# Redesigning a minibinder for an Oscillospiraceae N-acetyltransferase

The target was an N-acetyltransferase from Oscillospiraceae.

Target sequence: MSLLAYSDGRVVGRIDSAVIASRFDGSKKAYLDWICVLKSYRHKGVAQKLMGALRRALKEEGIDTLVGLTASNGEAQSFYKSVPNSIMRDTGIWIDIS

Starting minibinder: DDIIIYRLSPREVIKVMKNFIKRYEKKEKKKEKKEKLDEDSKEEIKIFKGLYTYFAKSGDFSSFSDIKNAKNFEDLFELIVELVEIYEESQ

Here is the predicted structure of the unmutated complex.
Amino acid sequence: MSLLAYSDGRVVGRIDSAVIASRFDGSKKAYLDWICVLKSYRHKGVAQKLMGALRRALKEEGIDTLVGLTASNGEAQSFYKSVPNSIMRDTGIWIDIS
Amino acid sequence: DDIIIYRLSPREVIKVMKNFIKRYEKKEKKKEKKEKLDEDSKEEIKIFKGLYTYFAKSGDFSSFSDIKNAKNFEDLFELIVELVEIYEESQ
């Protein structure tokens, strides 16, 4: 599920997620793939609006869990901490399959 | 400030692409040089490359391979015009 932010006749942001069905019990989770906001539109609540809209759209589809890997920088961490009901639970790994 | 959120769909992508074409053509007609290098332009290019890829994967446009190498709005404009024309002809 993906959403687009539009302002002043232009695209100013995007949020992307992929819905994954559990092989264990068939439950669905969304993976947050990417969030992007134009630099001049940062600190204007665009990312918060995109995340809020994504959370509402996922809820409407009966999906109650959104997971993702978060960038380690302070601005990204502050954003994710501001998301209602967010928690840091597990450690991610990157494995190069080349 | 009026921020409008859309759910992404092939139709919304085409609308966004058409608006980009109109905006880019208007800018080229005026031939303005006062616009400095813009960091937003780099991010907007990334967004449009993602929209192009999204649309291409949802239809018969998977043969378009040049989007990876697009580095500026002129490159994007050429690819986006081609995409919209093929879509319109398929309707």

Every structure and outcome here was computed, so effects on binding are a model's estimates and not measurements.

## The binder's strand and flanking helices

The first variant combined Asn19→Gly and Lys27→Ala in the binder's first helix. Asn19 had hydrogen-bonded to target Tyr6, while Lys27 had no lasting contact. The calculation showed no preference, and the starting design remained the incumbent. Neither new residue engaged the target, suggesting that the hydrogen bond was dispensable.

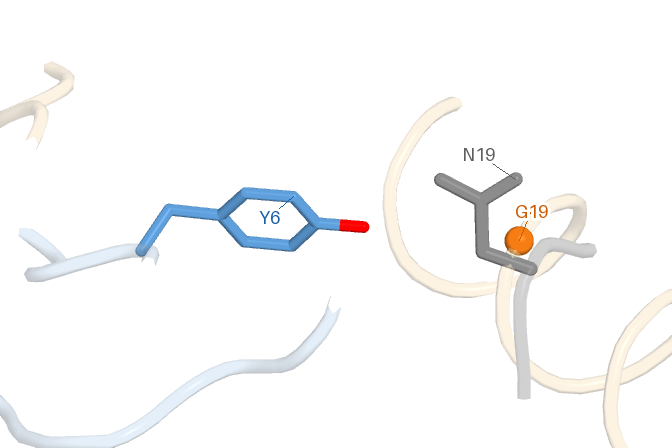
Binder Asn19→Gly near target Tyr6, with the old side chain gray, the new one orange and the target blue. In every panel, a dashed line is a polar contact in that particular model; some don't hold up in repeat predictions, and the text doesn't count them.

Next came Arg7→Lys and Ile47→Val. On the binder's strand, Arg7 had touched target Met1 and formed a salt bridge with target Glu61; in the second helix, Ile47 had rested on target Gly13 and Cys36. The pair was disfavored, and the model could not place the binder reliably. Both replacements kept their chemical character, so reach or shape may have mattered.

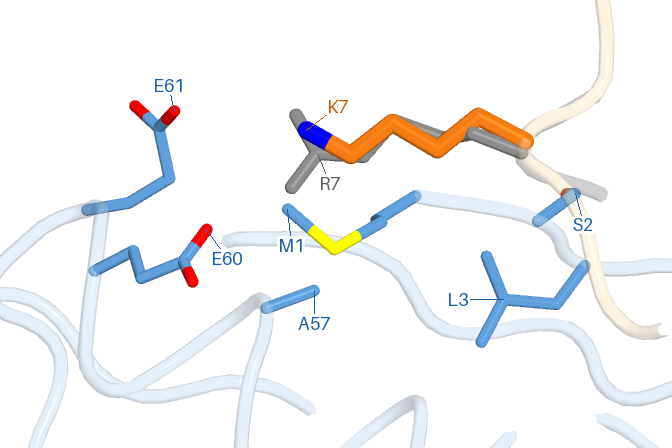
Binder Arg7→Lys near target Met1, Leu3 and Glu61.

Leu8→Arg was paired with Asp40→Ser. Leu8, just past the strand, had shared a backbone hydrogen bond with target Ser2 and lain against it and target Leu4. Asp40 had nestled against target Leu38, Lys39 and Ser40, hydrogen-bonding to that backbone. The calculation strongly disfavored this variant and gave no dependable complex. Either charge on a greasy patch or the loss of a carboxylate suited to backbone NH groups could explain it.

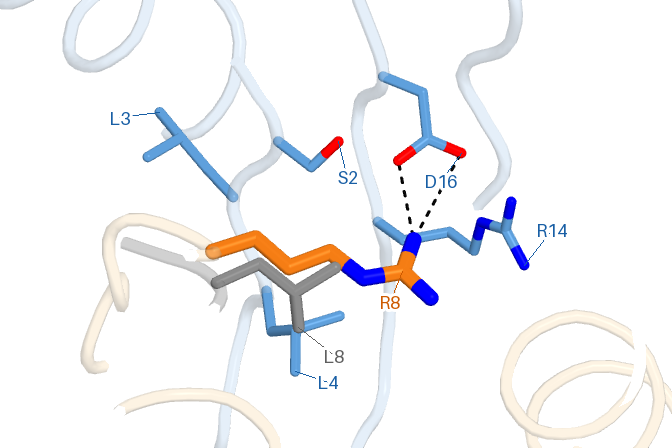
Binder Leu8→Arg near target Ser2, Leu4 and Arg14.

Lys15→Met changed a first-helix residue with no persistent target contact. It was favored and became the incumbent. The methionine made no stable contact in this model either, leaving the gain unexplained.

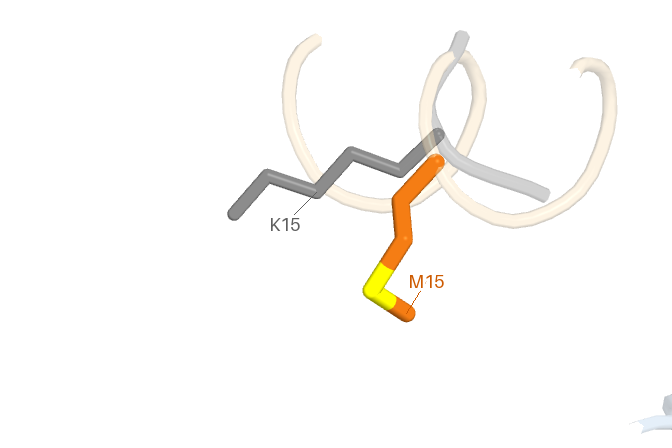
Binder Lys15→Met, with no target residue close enough to draw.

Arg7→Asn and Ile47→Val followed. Arg7 still met target Met1 and Glu61, while Ile47 now lay on target Val11 and Cys36. The pair was heavily disfavored, with no trustworthy placement. Asparagine gives up length and charge, and valine a carbon of packing surface, so either site could have suffered.

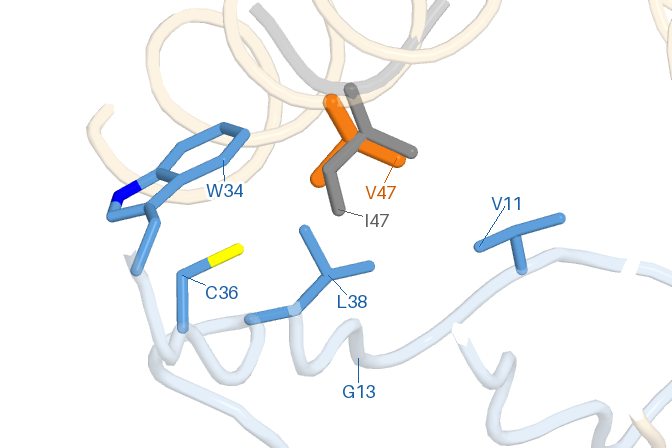
Binder Ile47→Val near target Val11, Gly13 and Cys36.

Another variant joined Arg7→His, Glu43→Asp and Glu44→Asp. Besides Arg7's contacts, this involved Glu43's packing on target Cys36 and Leu38, and Glu44's salt bridge with target Arg10. The calculation came down hard against it, and the binder's position was uncertain. All three side chains were shorter and may have fallen short of their partners.

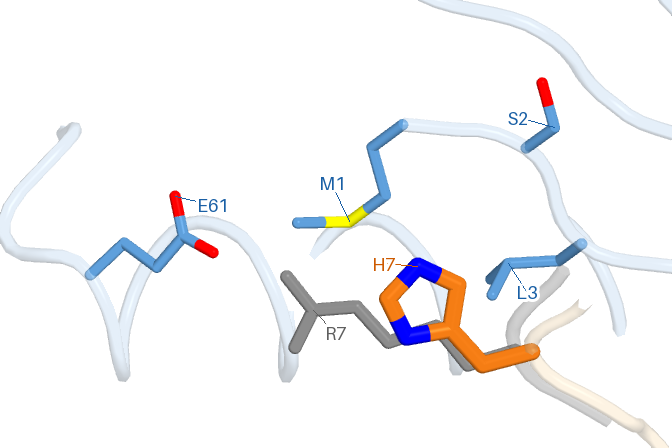
Binder Arg7→His near target Met1, Leu3 and Glu61.

## The binder's N-terminal segment

Asp2→Glu lengthened a residue whose backbone hydrogen-bonded to target Ser7. It was neither favored nor disfavored, and the incumbent stayed. Glu2 kept the bond, as expected of a main-chain interaction, and binder Asn19 settled against target Tyr6.

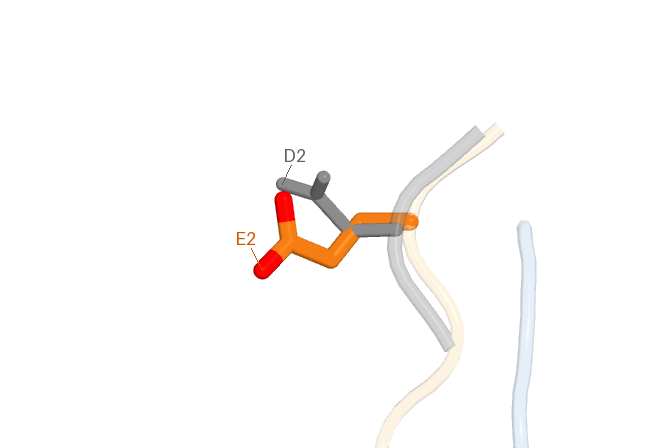
Binder Asp2→Glu, with no target residue near enough to show.

Arg7→Asn was then tried alone, at the position touching target Met1 and Glu61. The calculation disfavored it. Asn7 leaned on target Leu3 but lost both earlier contacts, probably for want of arginine's reach and charge. The same replacement had fared much worse alongside Ile47→Val, implying that valine carried its own cost.

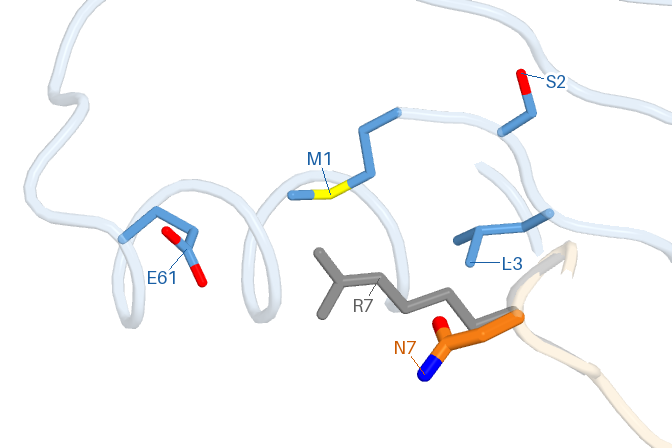
Binder Arg7→Asn near target Met1, Leu3 and Glu61.

Asp1→Ser came with Phe48→Leu. Asp1 had formed a salt bridge with target Lys44 but sat near the like-charged target Asp8; Phe48 had no regular target contact. This pair was favored and took over as incumbent. Ser1 hydrogen-bonded to target Asp8, Leu48 stayed clear of the target, and binder Glu43 lost its packing. Trading repulsion for a hydrogen bond plausibly helped, though Leu48 may have contributed within the binder.

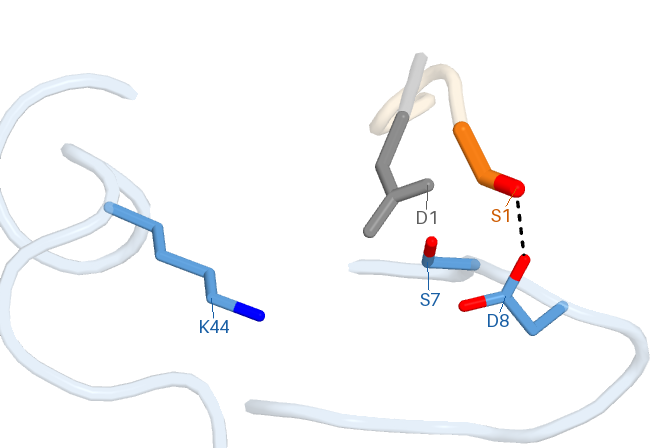
Binder Asp1→Ser near target Ser7, Asp8 and Lys44.

The next variant combined Ser1→Ala, Arg7→Phe and Arg23→Lys. Ser1 had bonded to target Asp8, Arg7 had met target Met1, Leu3 and Glu61, and Arg23 had lain against target Arg10 despite their shared charge. The combination was disfavored. Ala1 only grazed the target, Phe7 rested on target Leu3 and Ala57, and Lys23 kept the like-charge pairing without the packing. The extra hydrophobic contact apparently did not repay the lost interactions.

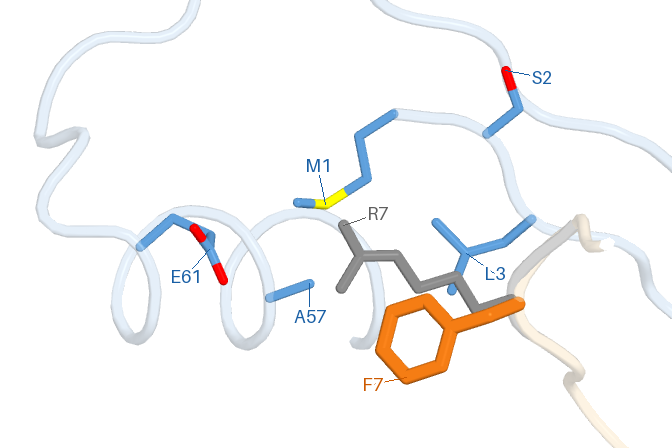
Binder Arg7→Phe near target Leu3, Ala57 and Glu61.

## The helix faces and the strand edge

Lys46→Trp enlarged a second-helix residue that only brushed target Trp34. The calculation was indifferent, leaving the incumbent in place. Trp46 did pack against target Trp34, and binder Glu43 gained a hydrogen bond to target Lys39's backbone and a salt bridge with target Arg42. More contacts did not mean better predicted binding.

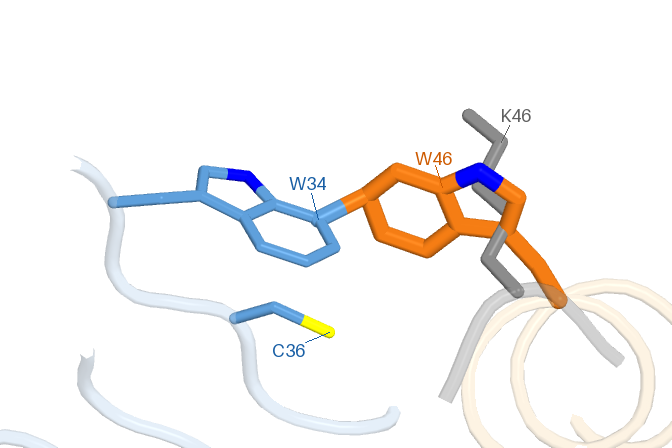
Binder Lys46→Trp near target Trp34 and Cys36.

Asn19→Phe, Glu39→Lys and Glu44→Leu were made together. The old residues had respectively hydrogen-bonded to target Tyr6, touched target Lys39 and paired with target Arg10. The variant was sharply disfavored and yielded no credible complex. Removing acids beside two positive target residues was a likely cause, although the bulky phenylalanine could also have interfered.

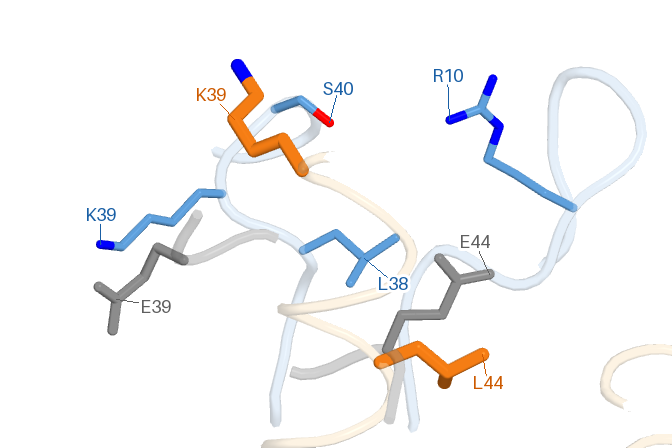
Binder Glu44→Leu and Glu39→Lys near target Arg10 and Lys39.

Leu8→Tyr, Asn19→Asp and Leu51→Gly came next. Both leucines had rested on target Leu4, Leu8 also met target Ser2, and Asn19 had bonded to target Tyr6. The calculation disfavored this by a wide margin and found no convincing arrangement. Tyrosine may have crowded the patch around target Leu4, while glycine removed packing surface and tends to loosen helices.

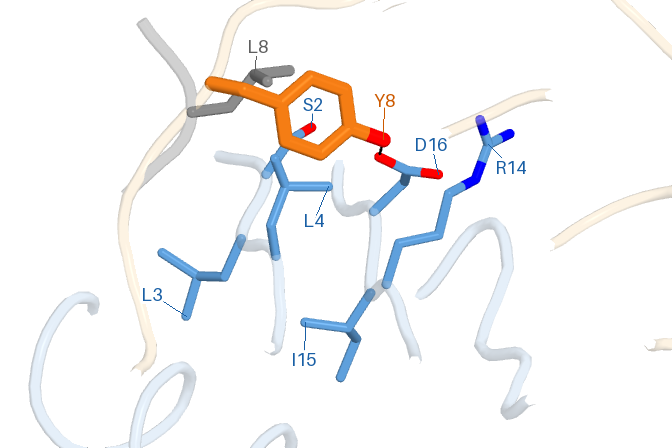
Binder Leu8→Tyr near target Ser2, Leu4 and Arg14.

Asp2→Glu returned with Ile4→Arg. The old residues had used their backbones to hydrogen-bond to target Ser7 and Tyr6, respectively. Neither design was preferred, so the incumbent stood. Both bonds survived, though binder Asp40 lost its packing on target Lys39. Strand pairing here seemed to care little about the side chains.

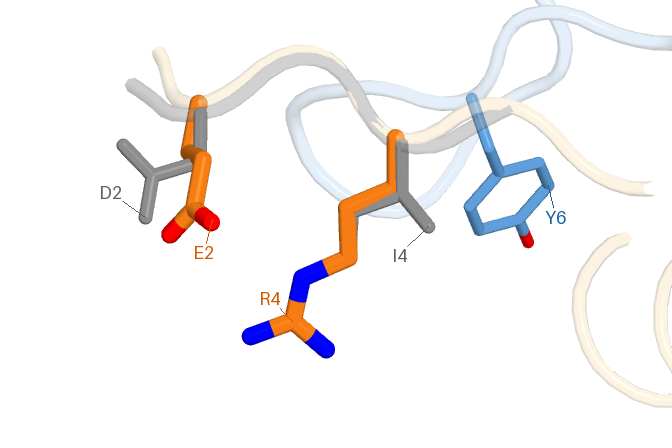
Binder Ile4→Arg and Asp2→Glu, with target Tyr6.

Glu43→His, Glu44→Met and Ile47→Val altered the second helix. Glu43 had skimmed target Trp34, Cys36 and Leu38, Glu44 had paired with target Arg10, and Ile47 had covered target Val11 and Cys36. The variant was strongly disfavored, without a reliable placement. A lost salt bridge and thinner packing would fit the earlier results, but the effects could not be separated.

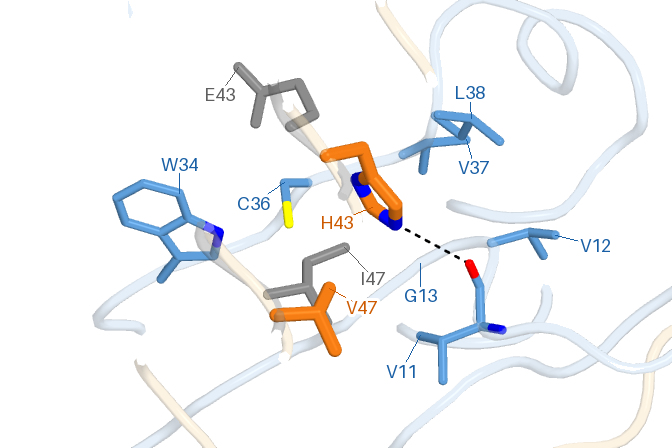
Binder Ile47→Val and Glu43→His near target Val11, Trp34, Cys36 and Leu38.

## Around target Tyr6 and Leu4

Asp2→Glu was now combined with Asn19→Asp and Asp38→Ser. Asp2's backbone had bonded to target Ser7, Asn19 had bonded to target Tyr6, and loop residue Asp38 had no consistent contact. The calculation favored the set, making it the incumbent. Both bonds persisted, Asp19 also packed on target Tyr6, and Ser38 stayed off the target. Binder Arg23 gained a hydrogen bond to target Gly9's backbone, while Asp40 lost its packing on target Lys39. Since Glu2 alone had been neutral, the gain probably involved one or both of the other replacements.

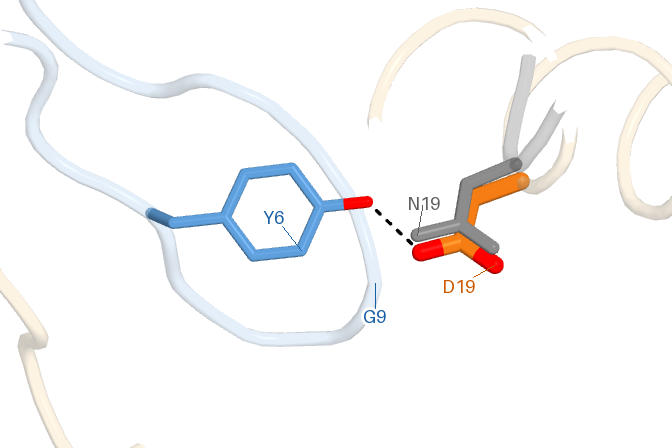
Binder Asn19→Asp near target Tyr6 and Gly9.

Ile3→Leu, Leu8→Ser and Val16→Ile followed. Ile3 had lain on target Val46 and Lys49, Leu8 on target Ser2 and Leu4, and Val16 on target Tyr6 and Val11. This variant was heavily disfavored. Leu3 added target Ala5 and Ile16 added target Leu4, while Ser8 hydrogen-bonded to target Ser2 but no longer reached target Leu4. Elsewhere, binder Arg7 switched from target Glu61 to Glu60, and binder Ile5 and Met15 lost packing on target Lys49 and Tyr6. Losing Leu8 was a plausible cause, since every variant replacing it fared badly, though none did so alone.

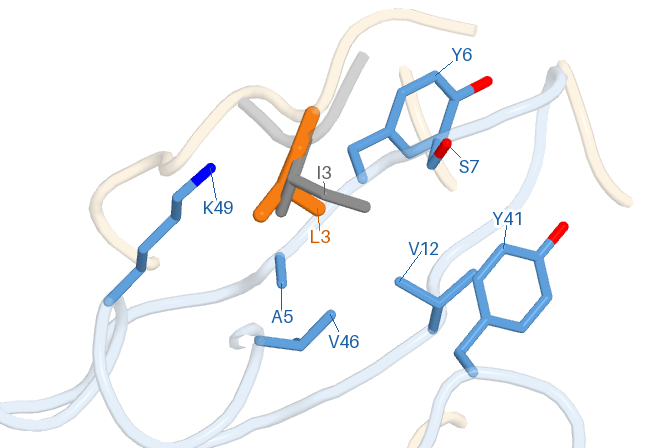
Binder Ile3→Leu near target Ala5, Val46 and Lys49.

Glu12→Val was paired with Asp19→Gly. Glu12 had only grazed target Leu4, whereas Asp19 had packed on and hydrogen-bonded to target Tyr6. The pair was favored and became the incumbent. Val12 likewise just brushed target Leu4, Gly19 made only glancing contact with target Tyr6 and Gly9, and binder Asp40 regained target Lys39. The contacts offered no clear explanation, though removing charge near a hydrophobic surface may have helped.

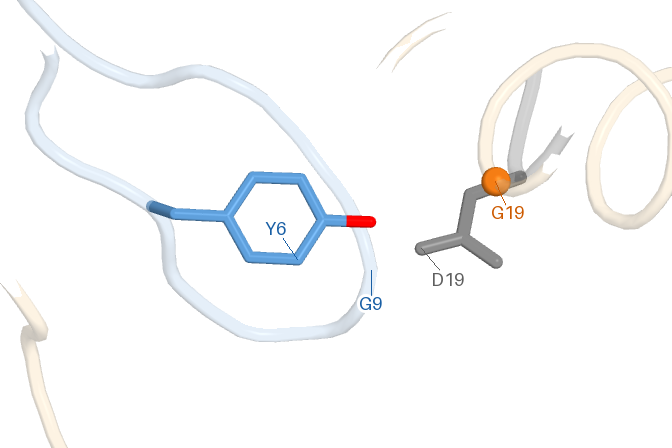
Binder Asp19→Gly near target Tyr6 and Gly9.

## What this target wants

That last incumbent was the best design, strongly favored over the start and with a confidently predicted interface. It carried Asp1→Ser, Asp2→Glu, Glu12→Val, Lys15→Met, Asn19→Gly, Asp38→Ser and Phe48→Leu.

Final sequence: SEIIIYRLSPRVVIMVMKGFIKRYEKKEKKKEKKEKLSEDSKEEIKILKGLYTYFAKSGDFSSFSDIKNAKNFEDLFELIVELVEIYEESQ

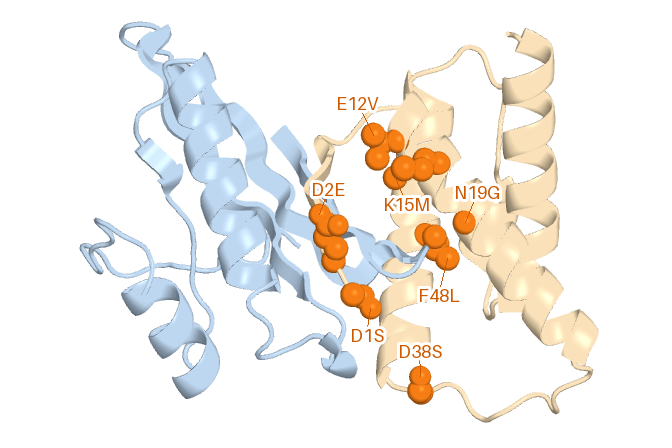
The final complex, with the target pale blue, the binder pale orange and side chains differing from the start as orange spheres.

The predictions favor a binder strand paired with the target's edge, through backbone bonds from binder positions 2, 4, 6 and 8 to target Ser7, Tyr6, Leu4 and Ser2. Positions 2 and 4 tolerated other side chains. Hydrophobic residues filled in around this pairing: binder Ile3 and Ile5 against the target helix bearing Val46 to Ala53, Met15 and Val16 on target Tyr6, Ile47 on target Val11, Arg14 and Cys36, and Leu51 on target Leu4.

At the polar margins, the favored designs had binder Ser1 beside target Asp8, Asp40 at the backbone of target Lys39 and Ser40, and Glu44 opposite target Arg10. Arginine was preferred at binder position 7, although its salt bridge was absent from the final model. Position 19 needed no hydrogen bond, and tryptophan at 46 brought no predicted gain.

The calculations argue against replacing binder Arg7 or Leu8, trimming Ile47 or Leu51, and shortening or neutralizing Asp40 and Glu44. Only Arg7 among these was changed alone, so the other warnings rest on combined replacements.